# Questions for a nanobody that holds a recombinase

The target is a tyrosine-type recombinase/integrase from Vibrio.

Target sequence: MITGIEWEFIDSHTLGKVKVIHQDNTRVRYLSKEEEKALLAALTSRDARLRESLAATAHAGRYVDYLEPLIVMAMHTGLRRGELLTLRWEHISLPNRYLTIRSENAKSKKRRTVPLNDTVFHLLEAWRVQNPNADVVFVHRGQPVSVFSYPWRNLLKEAKIEQFRFHDLRHHFASKLVMAGVDLNTVRELLGHADLKMTLRYAHLAPEHKAAAVNLIG

Starting nanobody, the first template: QVQLAETGGGLVQPGGARTLSCAASESITSFYNMGWYRQAPGKPRELVAEIYSSGVTLYGDSLKGRFTISRDNAANTVNLQMNNLAPEDTALYYCNAELDTIYEYEEYWGQGTQVTVSS

A model of the two together, with the target as the first chain:
């Protein structure tokens, strides 16, 4: 195990061999500003091509299909692929702007609330209108989405983004929050981490604030 | 704690063929996907092939048709058949598995197996 997955010593797992390396606590793949713009531009380009190739018969809605909603939702909520694909409308309160998700820690069986920022709120409003009878949020042709690997990989190729997995959108969400000065425990709660140690992988992205902090009391 | 073990590497003459095999310490059916990546000296790691639990397969650019990924549930292995090998295919080949459930996410890598195409 070599590129991008070298773990540091903060995690609770063991050793530096293959089985130890999967405690990758210090390496976080996230999009640069240029990559983020390229990904969103590739989404726009893809959706435009789909609208042209489909006769303008059935899809006058804001979104041509599930992919843009899915990716944008991942970027702005940090939900894991499985959480996104199993998300149901009954777990979303649009009036109160939050959704409820089961904790990553299966033993706890705790639920967490994830607030919806303006981007996600408006996305879900528009997507619900397009899918008024669906129980599951993310559907394709009336069926829950289960595999989207082809459109995902094609999107990354068009955007010229390398070495990026769908799960890295969750790392991207966490990284942007930490870089913006959000404390690690808040990030822990948003991600559903049972233990702050799981969130420490993002710690190095925090802005320097020692001088500002001490100035608050003097 | 999942372990992945690659076998099948070695020296190959140009135009030759080789099958790489990746054995997992847990059932391969529990992973969202498994795949093969490769890294030549001084180059970034790149996707060679991956196979998803659904049976869907994906290949790196220009490798489709020469390389075939398959799953053997009985042997609990994921195999990469490589045909018509060329010197540019010389690299360290890694097995990868992605565990992605509603409860947890983990990524596992093997130690890699060297494939060297002479000349």
């Amino acid at each position: 195990m070599i590129t991008g997955i070298e773990w540091e010593f903060i995690d609770s797992h063991t050793l530096g061999k293959v089985k130890v390396i999967h405690q990758d606590n210090t390496r976080v793949r996230y999009l640069s500003k240029e990559e983020e713009k390229a990904l969103l531009a590739a989404l726009t380009s893809r959706d435009a091509r789909l609208r042209e190739s489909l006769a303008a018969t059935a899809h006058a809605g804001r979104y041509v299909d599930y992919l843009e909603p899915l990716i944008v939702m991942a970027m702005h909520t940090g939900l894991r692929r499985g959480e996104l694909l199993t998300l149901r409308w009954e777990h979303i309160s649009l009036p109160n702007r939050y959704l409820t998700i089961r904790s990553e820690n299966a033993k706890s069986k705790k639920r967490r609330t994830v607030p919806l920022n303006d981007t996600v709120f408006h996305l879900l409003e528009a997507w619900r209108v397009q899918n008024p009878n669906a129980d599951v949020v993310f559907v394709h042709r009336g069926q829950p989405v289960s595999v989207f690997s082809y459109p995902w990989r094609n999107l990354l190729k068009e955007a010229k983004i390398e070495q990026f997995r769908f799960h890295d959108l969750r790392h991207h969400f966490a990284s942007k929050l930490v870089m913006a000065g959000v404390d690690l425990n808040t990030v822990r709660e948003l991600l559903g981490h049972a233990d702050l140690k799981m969130t420490l992988r993002y710690a190095h992205l925090a802005p320097e604030h020692k001088a500002a902090a001490v100035n608050l009391i003097g | 704690q999942v372990q992945l073990a690659e076998t099948g590497g070695g020296l190959v003459q140009p135009g030759g063929a080789r099958t790489l095999s990746c054995a997992a310490s847990e059932s391969i059916t529990s992973f969202y996907n498994m795949g093969w990546y490769r890294q030549a000296p001084g180059k970034p790691r790149e996707l060679v092939a991956e196979i998803y639990s659904s049976g869907v397969t994906l290949y790196g650019d220009s490798l489709k048709g020469r390389f075939t990924i398959s799953r053997d549930n009985a042997a609990n292995t994921v195999n990469l058949q490589m045909n018509n090998l060329a010197p540019e295919d010389t690299a360290l080949y890694y097995c990868n598995a992605e565990l992605d459930t509603i409860y947890e996410y983990e990524e596992y890598w093997g130690q890699g197996t060297q494939v060297t195409v002479s000349s």

Every structure and every binding outcome here comes from computer modelling of the interface, not from measurement. Residues are counted sequentially along each chain.

## 1. E50I

Tell me whether E50I affects how the nanobody binds the target. Glu50 sits in CDR2, where its negative charge forms a salt bridge with the target's Arg153.

It seems to: predicted binding weakens greatly, and the template stays as it is. The model cannot place Ile50 reliably, so there are no new contacts to read. Isoleucine carries no charge, so the likely cost is the lost pairing with Arg153.

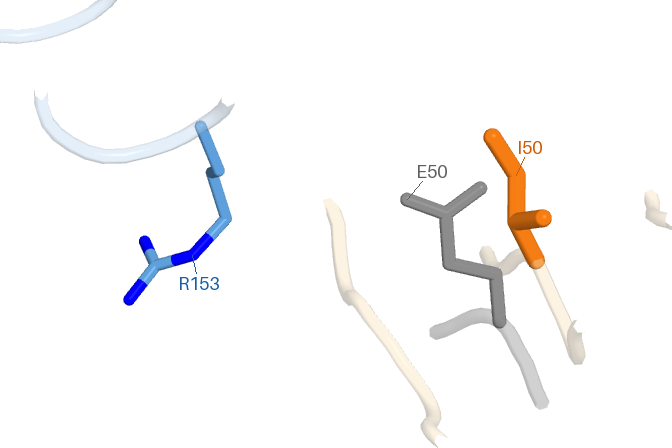
Close-up of E50I, with the old side chain in gray, the new one in orange and the target's Arg153 in blue. Only one of the repeated predictions is pictured each time, with dashes for its possible hydrogen bonds; the text follows the consensus of the predictions, so the two can differ.

## 2. E98W

Could E98W give the nanobody a tighter hold on the target? Glu98, in CDR3, lies against the target's Arg165 and forms a salt bridge with it.

No, a much looser hold is predicted, and Glu98 stays. The modelled complex is too uncertain to show what Trp98 touches. Tryptophan offers a large aromatic surface but no negative charge, so it probably cannot replace the salt bridge.

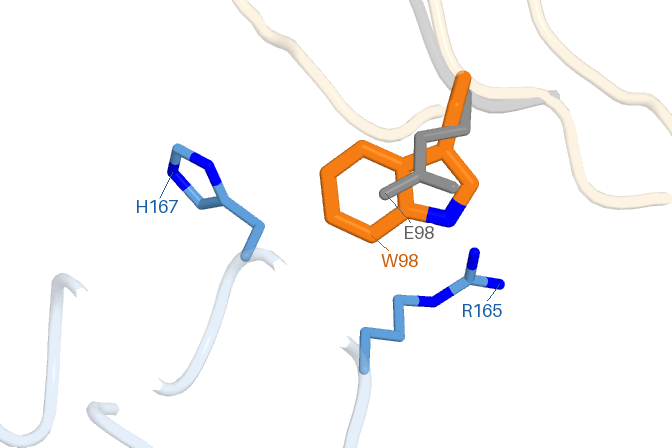
Close-up of E98W, the variant laid onto the earlier design's pose, with the target's Arg165 and His167.

## 3. Y105D

Does the Y105D variant enhance binding of the nanobody to the target? Tyr105 is near the end of CDR3, with its ring against the target's His167.

No, it is predicted to reduce binding severely, so the template keeps Tyr105. Again the model settles on no dependable arrangement. Aspartate is small and has no ring, which suggests that the aromatic contact with His167 matters.

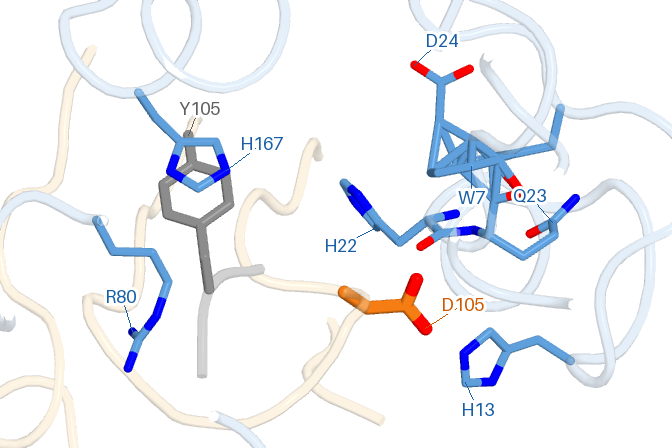
Close-up of Y105D, the variant laid onto the earlier design's pose, with target residues including Arg80 and His167.

## 4. S30K, S54D and L58S

Tell me whether S30K, S54D and L58S together affect how the nanobody binds the target. Ser30, in CDR1, has no steady contact. In CDR2, Ser54 only grazes the target's Val147, while Leu58 lies against Ser149 and Tyr150.

They seem to: predicted binding improves, and all three mutations enter the template. The nanobody shifts on the target. Asp54 now rests against Val147, Ser58 has a slight contact with Arg153, and Lys30 still touches nothing steadily. Elsewhere, the backbone of Leu47 gains a hydrogen bond to Gln163 and Tyr52 reaches Arg153, but Asp61 gives up its salt bridge with Lys157 and ends near Glu162, a like charge. With three mutations made at once, none can be credited alone.

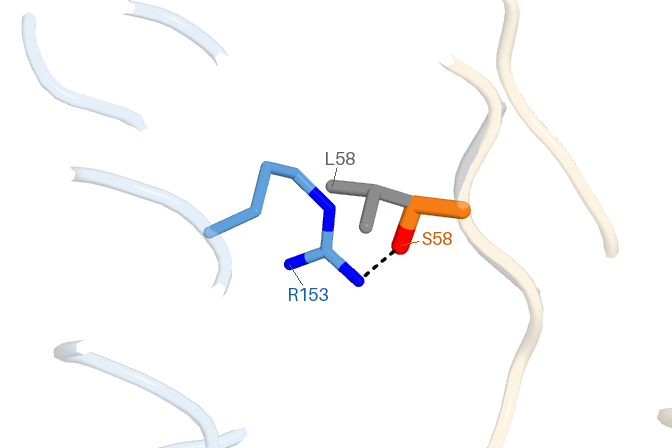
Close-up of L58S, the old nanobody laid onto the new pose, with the target's Arg153.

## 5. Y32W

Could Y32W give the nanobody a tighter hold on the target? Tyr32, in CDR1, lies against the target's Arg81.

Yes, a tighter hold is predicted, and Trp32 joins the template. It keeps Arg81 and adds Phe148 and Ser149, while Asp54 gains a hydrogen bond to Ser149. In exchange, Tyr37 and Asn96 lose their hydrogen bonds to Arg165. The larger aromatic side chain probably helps by covering more of the target, including the ring of Phe148.

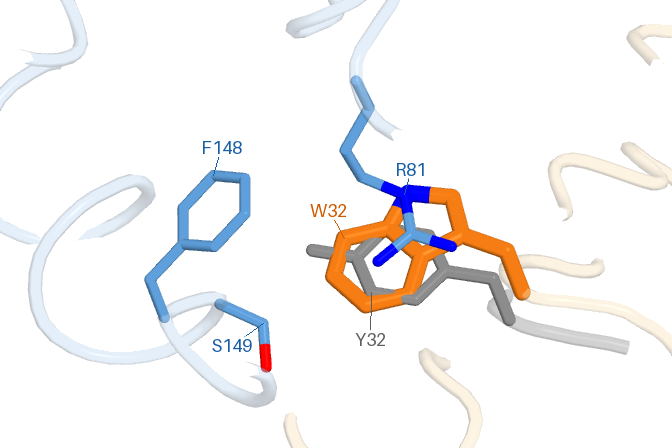
Close-up of Y32W, with the target's Arg81, Phe148 and Ser149.

## 6. I102K

Does the I102K variant enhance binding of the nanobody to the target? Ile102 is in the middle of CDR3, against the target's Gly82 and Thr86.

Yes, it is predicted to enhance binding, and Lys102 is carried forward. Lysine keeps the contact with Thr86, and its backbone hydrogen-bonds to Arg80. The loop around it resettles: the Asp100 salt bridge moves from Arg81 to Arg80, the Asp100 side chain hydrogen-bonds to the backbone of Arg81, and Tyr105 now touches Arg80. Lysine's own charge finds no partner, so the gain may come from these neighbors.

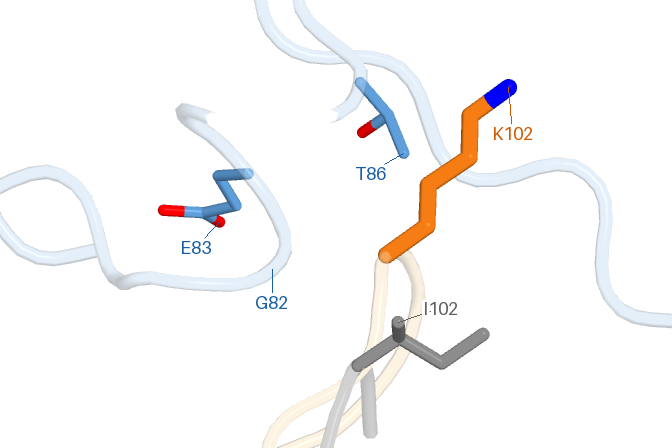
Close-up of I102K, with the target's Gly82, Glu83 and Thr86.

## 7. V56R, T57E and D100W

Tell me whether V56R, T57E and D100W together affect how the nanobody binds the target. In CDR2, Val56 lies against the target's Ser149 and Tyr150, and the backbone of Thr57 hydrogen-bonds to Arg153. In CDR3, Asp100 has a salt bridge with Arg80, contact with Arg81, and hydrogen bonds to the backbone of Arg81 and Gly82; its own backbone also bonds to Arg81.

They seem to: predicted binding weakens sharply, and none of the three is kept. The model finds no trustworthy placement. Tryptophan cannot supply the charge of Asp100, a plausible part of the loss, but the three effects cannot be separated.

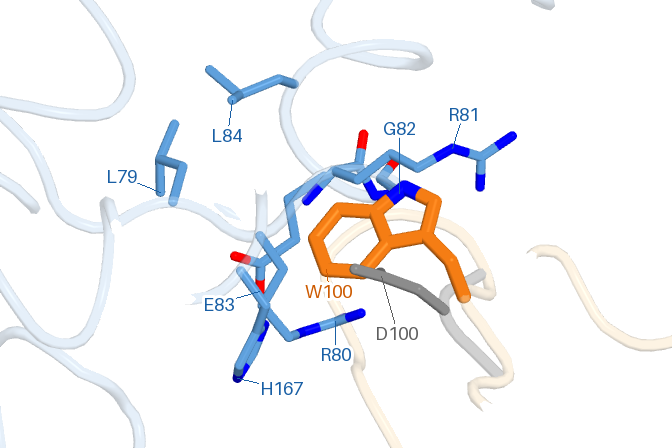
Close-up of D100W, the variant laid onto the earlier design's pose, with target residues including Arg80, Arg81 and Gly82.

## 8. S58E

Could S58E give the nanobody a tighter hold on the target? Ser58, in CDR2, now lies against the target's Arg153, which might seem to invite a negative charge.

No, a far looser hold is predicted, and Ser58 remains. In the shifted pose Glu58 has no steady contact, and the neighboring Thr57 backbone loses its hydrogen bond to Arg153. Opposite charges alone are apparently not enough; the bulkier glutamate may not suit this spot.

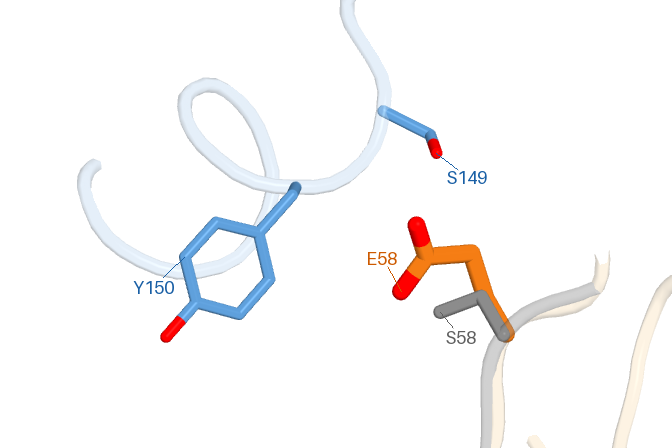
Close-up of S58E, the old nanobody laid onto the new pose, with the target's Ser149 and Tyr150.

## 9. Y105N

Does the Y105N variant enhance binding of the nanobody to the target? In the current template, Tyr105 touches both Arg80 and His167 of the target.

No, it is predicted to reduce binding by a wide margin, and Tyr105 stays. Asn105 merely grazes Met198. Asp100 switches its salt bridge from Arg80 to Arg81, and new hydrogen bonds link Thr101 to the target's Glu104 and Glu106 to His167, yet the CDR2 contacts with Arg153 disappear. Asparagine is polar but has no ring, so it probably cannot cover what tyrosine covers.

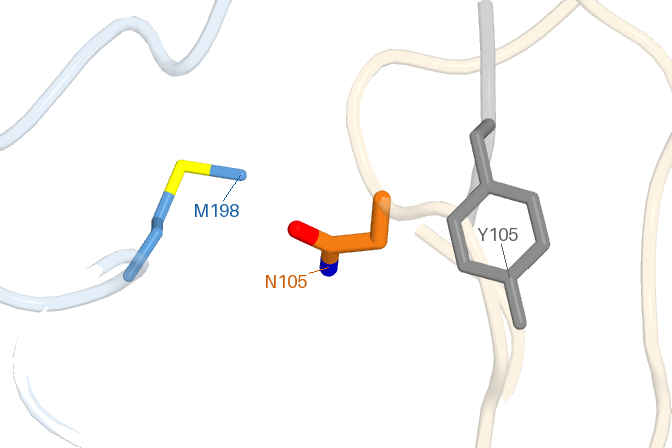
Close-up of Y105N, the old nanobody laid onto the new pose, with the target's Met198.

## 10. D100S

Tell me whether D100S affects how the nanobody binds the target. Asp100 still pairs with Arg80 and hydrogen-bonds around Arg81 and Gly82.

It seems to: predicted binding weakens greatly, and the template is unchanged. Ser100 keeps hydrogen bonds to Arg81, one of them from its backbone, but the salt bridge is gone. So are the backbone hydrogen bonds that Thr101, Lys102 and the nanobody's Glu104 made to Arg80. Serine is polar but uncharged, which likely makes it a poor partner for two arginines.

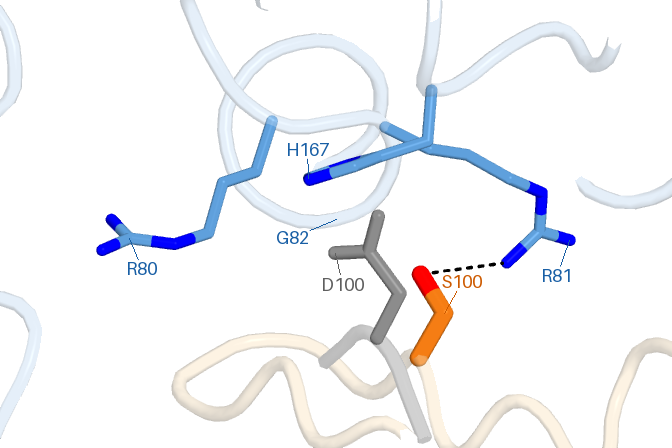
Close-up of D100S, with the target's Arg80, Arg81, Gly82 and His167.

## 11. D54R

Could D54R give the nanobody a tighter hold on the target? Asp54, in CDR2, lies against the target's Val147 and hydrogen-bonds to Ser149.

No, a much looser hold is predicted, and Asp54 stays. No clear position for Arg54 emerges. Arginine is longer and reverses the charge, so it probably cannot take over aspartate's compact, polar role.

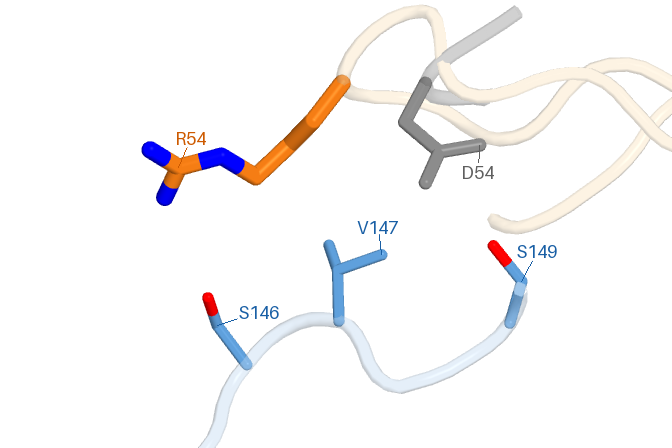
Close-up of D54R, with the target's Ser146, Val147 and Ser149.

## 12. D100E

Does the D100E variant enhance binding of the nanobody to the target? This mutation keeps the negative charge that Asp100 presents to Arg80 and lengthens the side chain.

No, it is predicted to reduce binding severely, so Asp100 remains. Glu100 pairs with Arg81 instead of Arg80 and still hydrogen-bonds to the Arg81 backbone, but its hydrogen bond to the Gly82 backbone is lost, as is the one from the backbone of the nanobody's Glu104 to Arg80. Charge seems insufficient here; length appears to matter too.

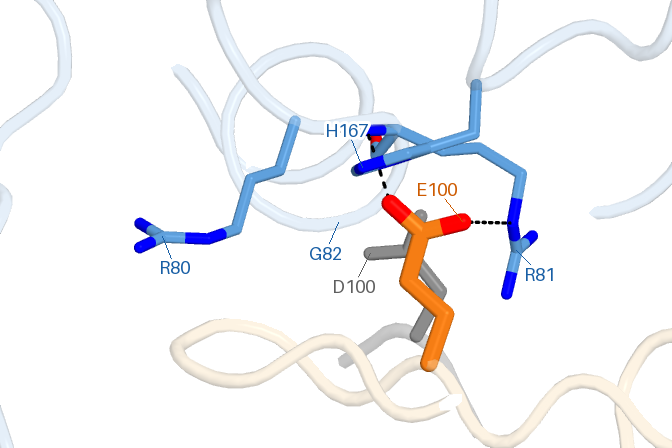
Close-up of D100E, with the target's Arg80, Arg81, Gly82 and His167.

## 13. E106R

Tell me whether E106R affects how the nanobody binds the target. Glu106, late in CDR3, has no steady contact with the target.

It seems to: predicted binding improves, and Arg106 enters the template. The pose shifts, yet Arg106 touches nothing steadily either. The contacts do not explain the gain.

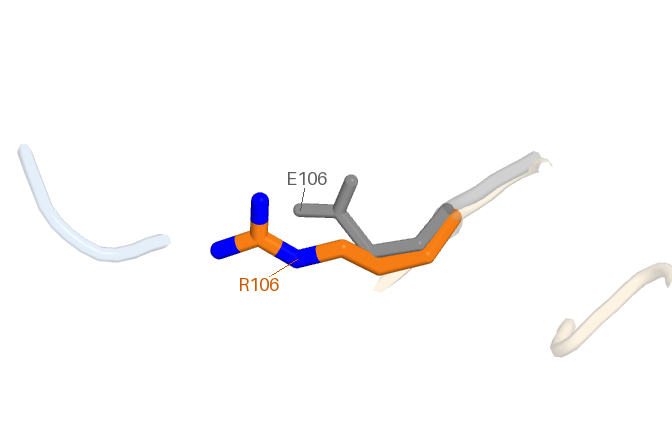
Close-up of E106R, with no target residue close enough to be drawn.

## 14. T101Q

Could T101Q give the nanobody a tighter hold on the target? Thr101, in CDR3, hydrogen-bonds to the target's Arg80 through its backbone.

No, a far looser hold is predicted, and Thr101 stays. Gln101 loses that bond and only brushes Gly82. Next to it, Asp100 loses its salt bridge with Arg80 and its side chain's hydrogen bond to the Arg81 backbone, and the Lys102 backbone lets go of Arg80. The longer side chain may disturb this tightly engaged stretch.

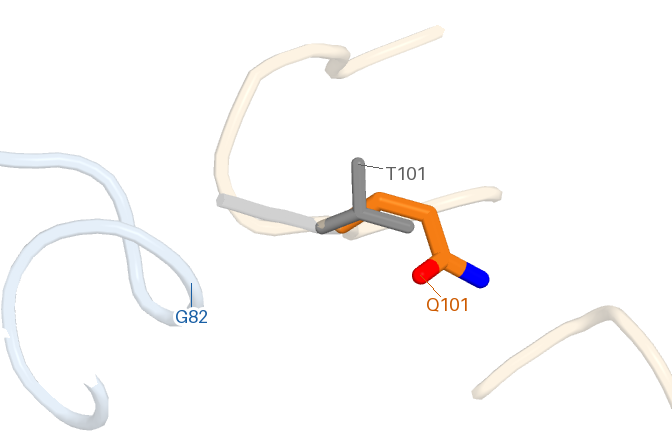
Close-up of T101Q, with the target's Gly82.

## 15. D100Q

Does the D100Q variant enhance binding of the nanobody to the target? Glutamine would replace the charge that Asp100 offers Arg80 with a neutral, polar amide.

No, it is predicted to reduce binding drastically, and the template holds. The model gives no dependable view of Gln100. Losing the negative charge is the likeliest reason.

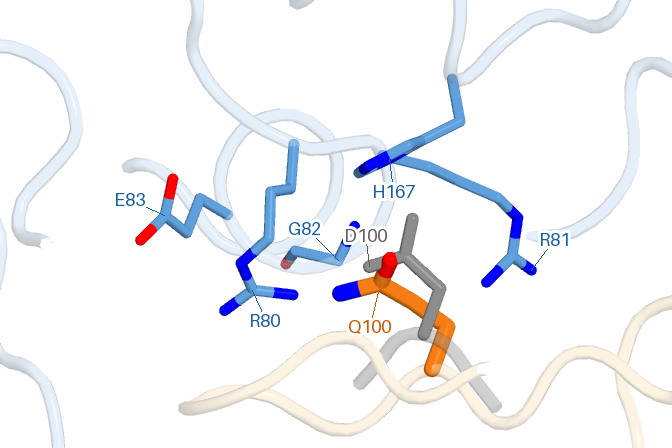
Close-up of D100Q, the variant laid onto the earlier design's pose, with target residues including Arg80, Arg81 and Gly82.

## 16. D100S, with Arg106 present

Tell me whether D100S affects how the nanobody binds the target now that the template carries Arg106. Asp100 makes the same contacts with Arg80, Arg81 and Gly82 as before.

It seems to: predicted binding again weakens greatly, and Asp100 stays. This time the model cannot even place the complex with confidence. The missing charge remains the simplest explanation.

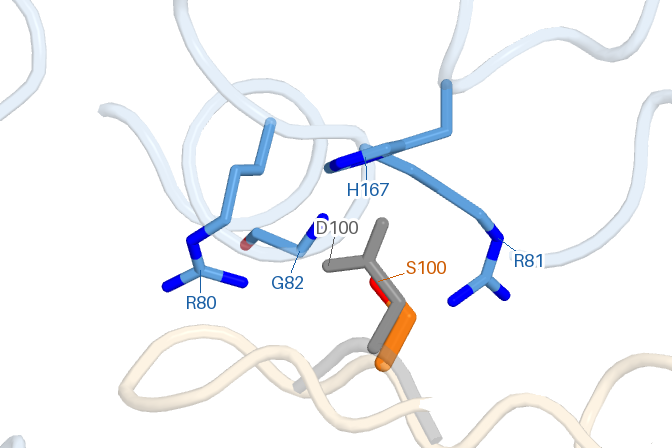
Close-up of D100S, the variant laid onto the earlier design's pose, with the target's Arg80, Arg81, Gly82 and His167.

## 17. T101W

Could T101W give the nanobody a tighter hold on the target? Thr101 still contributes its backbone hydrogen bond to Arg80.

No, a much looser hold is predicted, and threonine is retained. No reliable pose appears for Trp101. Tryptophan is far bulkier than threonine, so crowding is a reasonable suspicion.

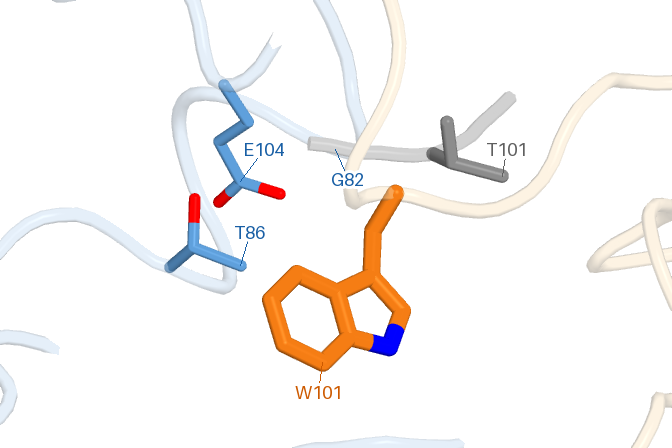
Close-up of T101W, with the target's Gly82, Thr86 and Glu104.

## What does this target want from a binder?

The best design overall is the template after E106R. It carries S30K, Y32W, S54D, L58S, I102K and E106R, and its predicted binding is far better than the starting nanobody's.

Final nanobody: QVQLAETGGGLVQPGGARTLSCAASESITKFWNMGWYRQAPGKPRELVAEIYSDGVTSYGDSLKGRFTISRDNAANTVNLQMNNLAPEDTALYYCNAELDTKYEYREYWGQGTQVTVSS

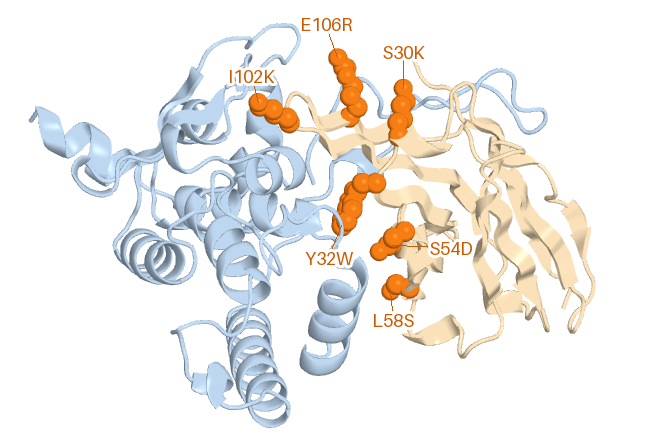
The whole final complex, with the target in pale blue, the nanobody in pale orange and the side chains that differ from the start as orange spheres.

The predictions favor a CDR3 that brings negative charge to an arginine-rich surface. Position 100 is the clearest case: aspartate serves Arg80 and Arg81, while serine, glutamine and even glutamate do far worse. Glu98 suits Arg165, and tryptophan there does not. Position 101 favors threonine over glutamine or tryptophan, and position 105 wants tyrosine's ring near Arg80 and His167, not aspartate or asparagine.

Position 32 favors a broad aromatic, with tryptophan better than tyrosine beside Arg81 and Phe148. Position 102 favors lysine over isoleucine. In CDR2, aspartate at 54 is preferred to arginine and serine at 58 to glutamate, although their original arrival together with S30K leaves each one's share unknown. Glu50 matters in the starting design, but its bridge to Arg153 is absent from the final interface, so its present role is uncertain. The benefit of Arg106 is also unexplained.

What should be avoided? Neutral replacements for the acids that face arginines, bulk at position 101, and the assumption that any negative charge near an arginine will help: S58E and D100E both argue against it.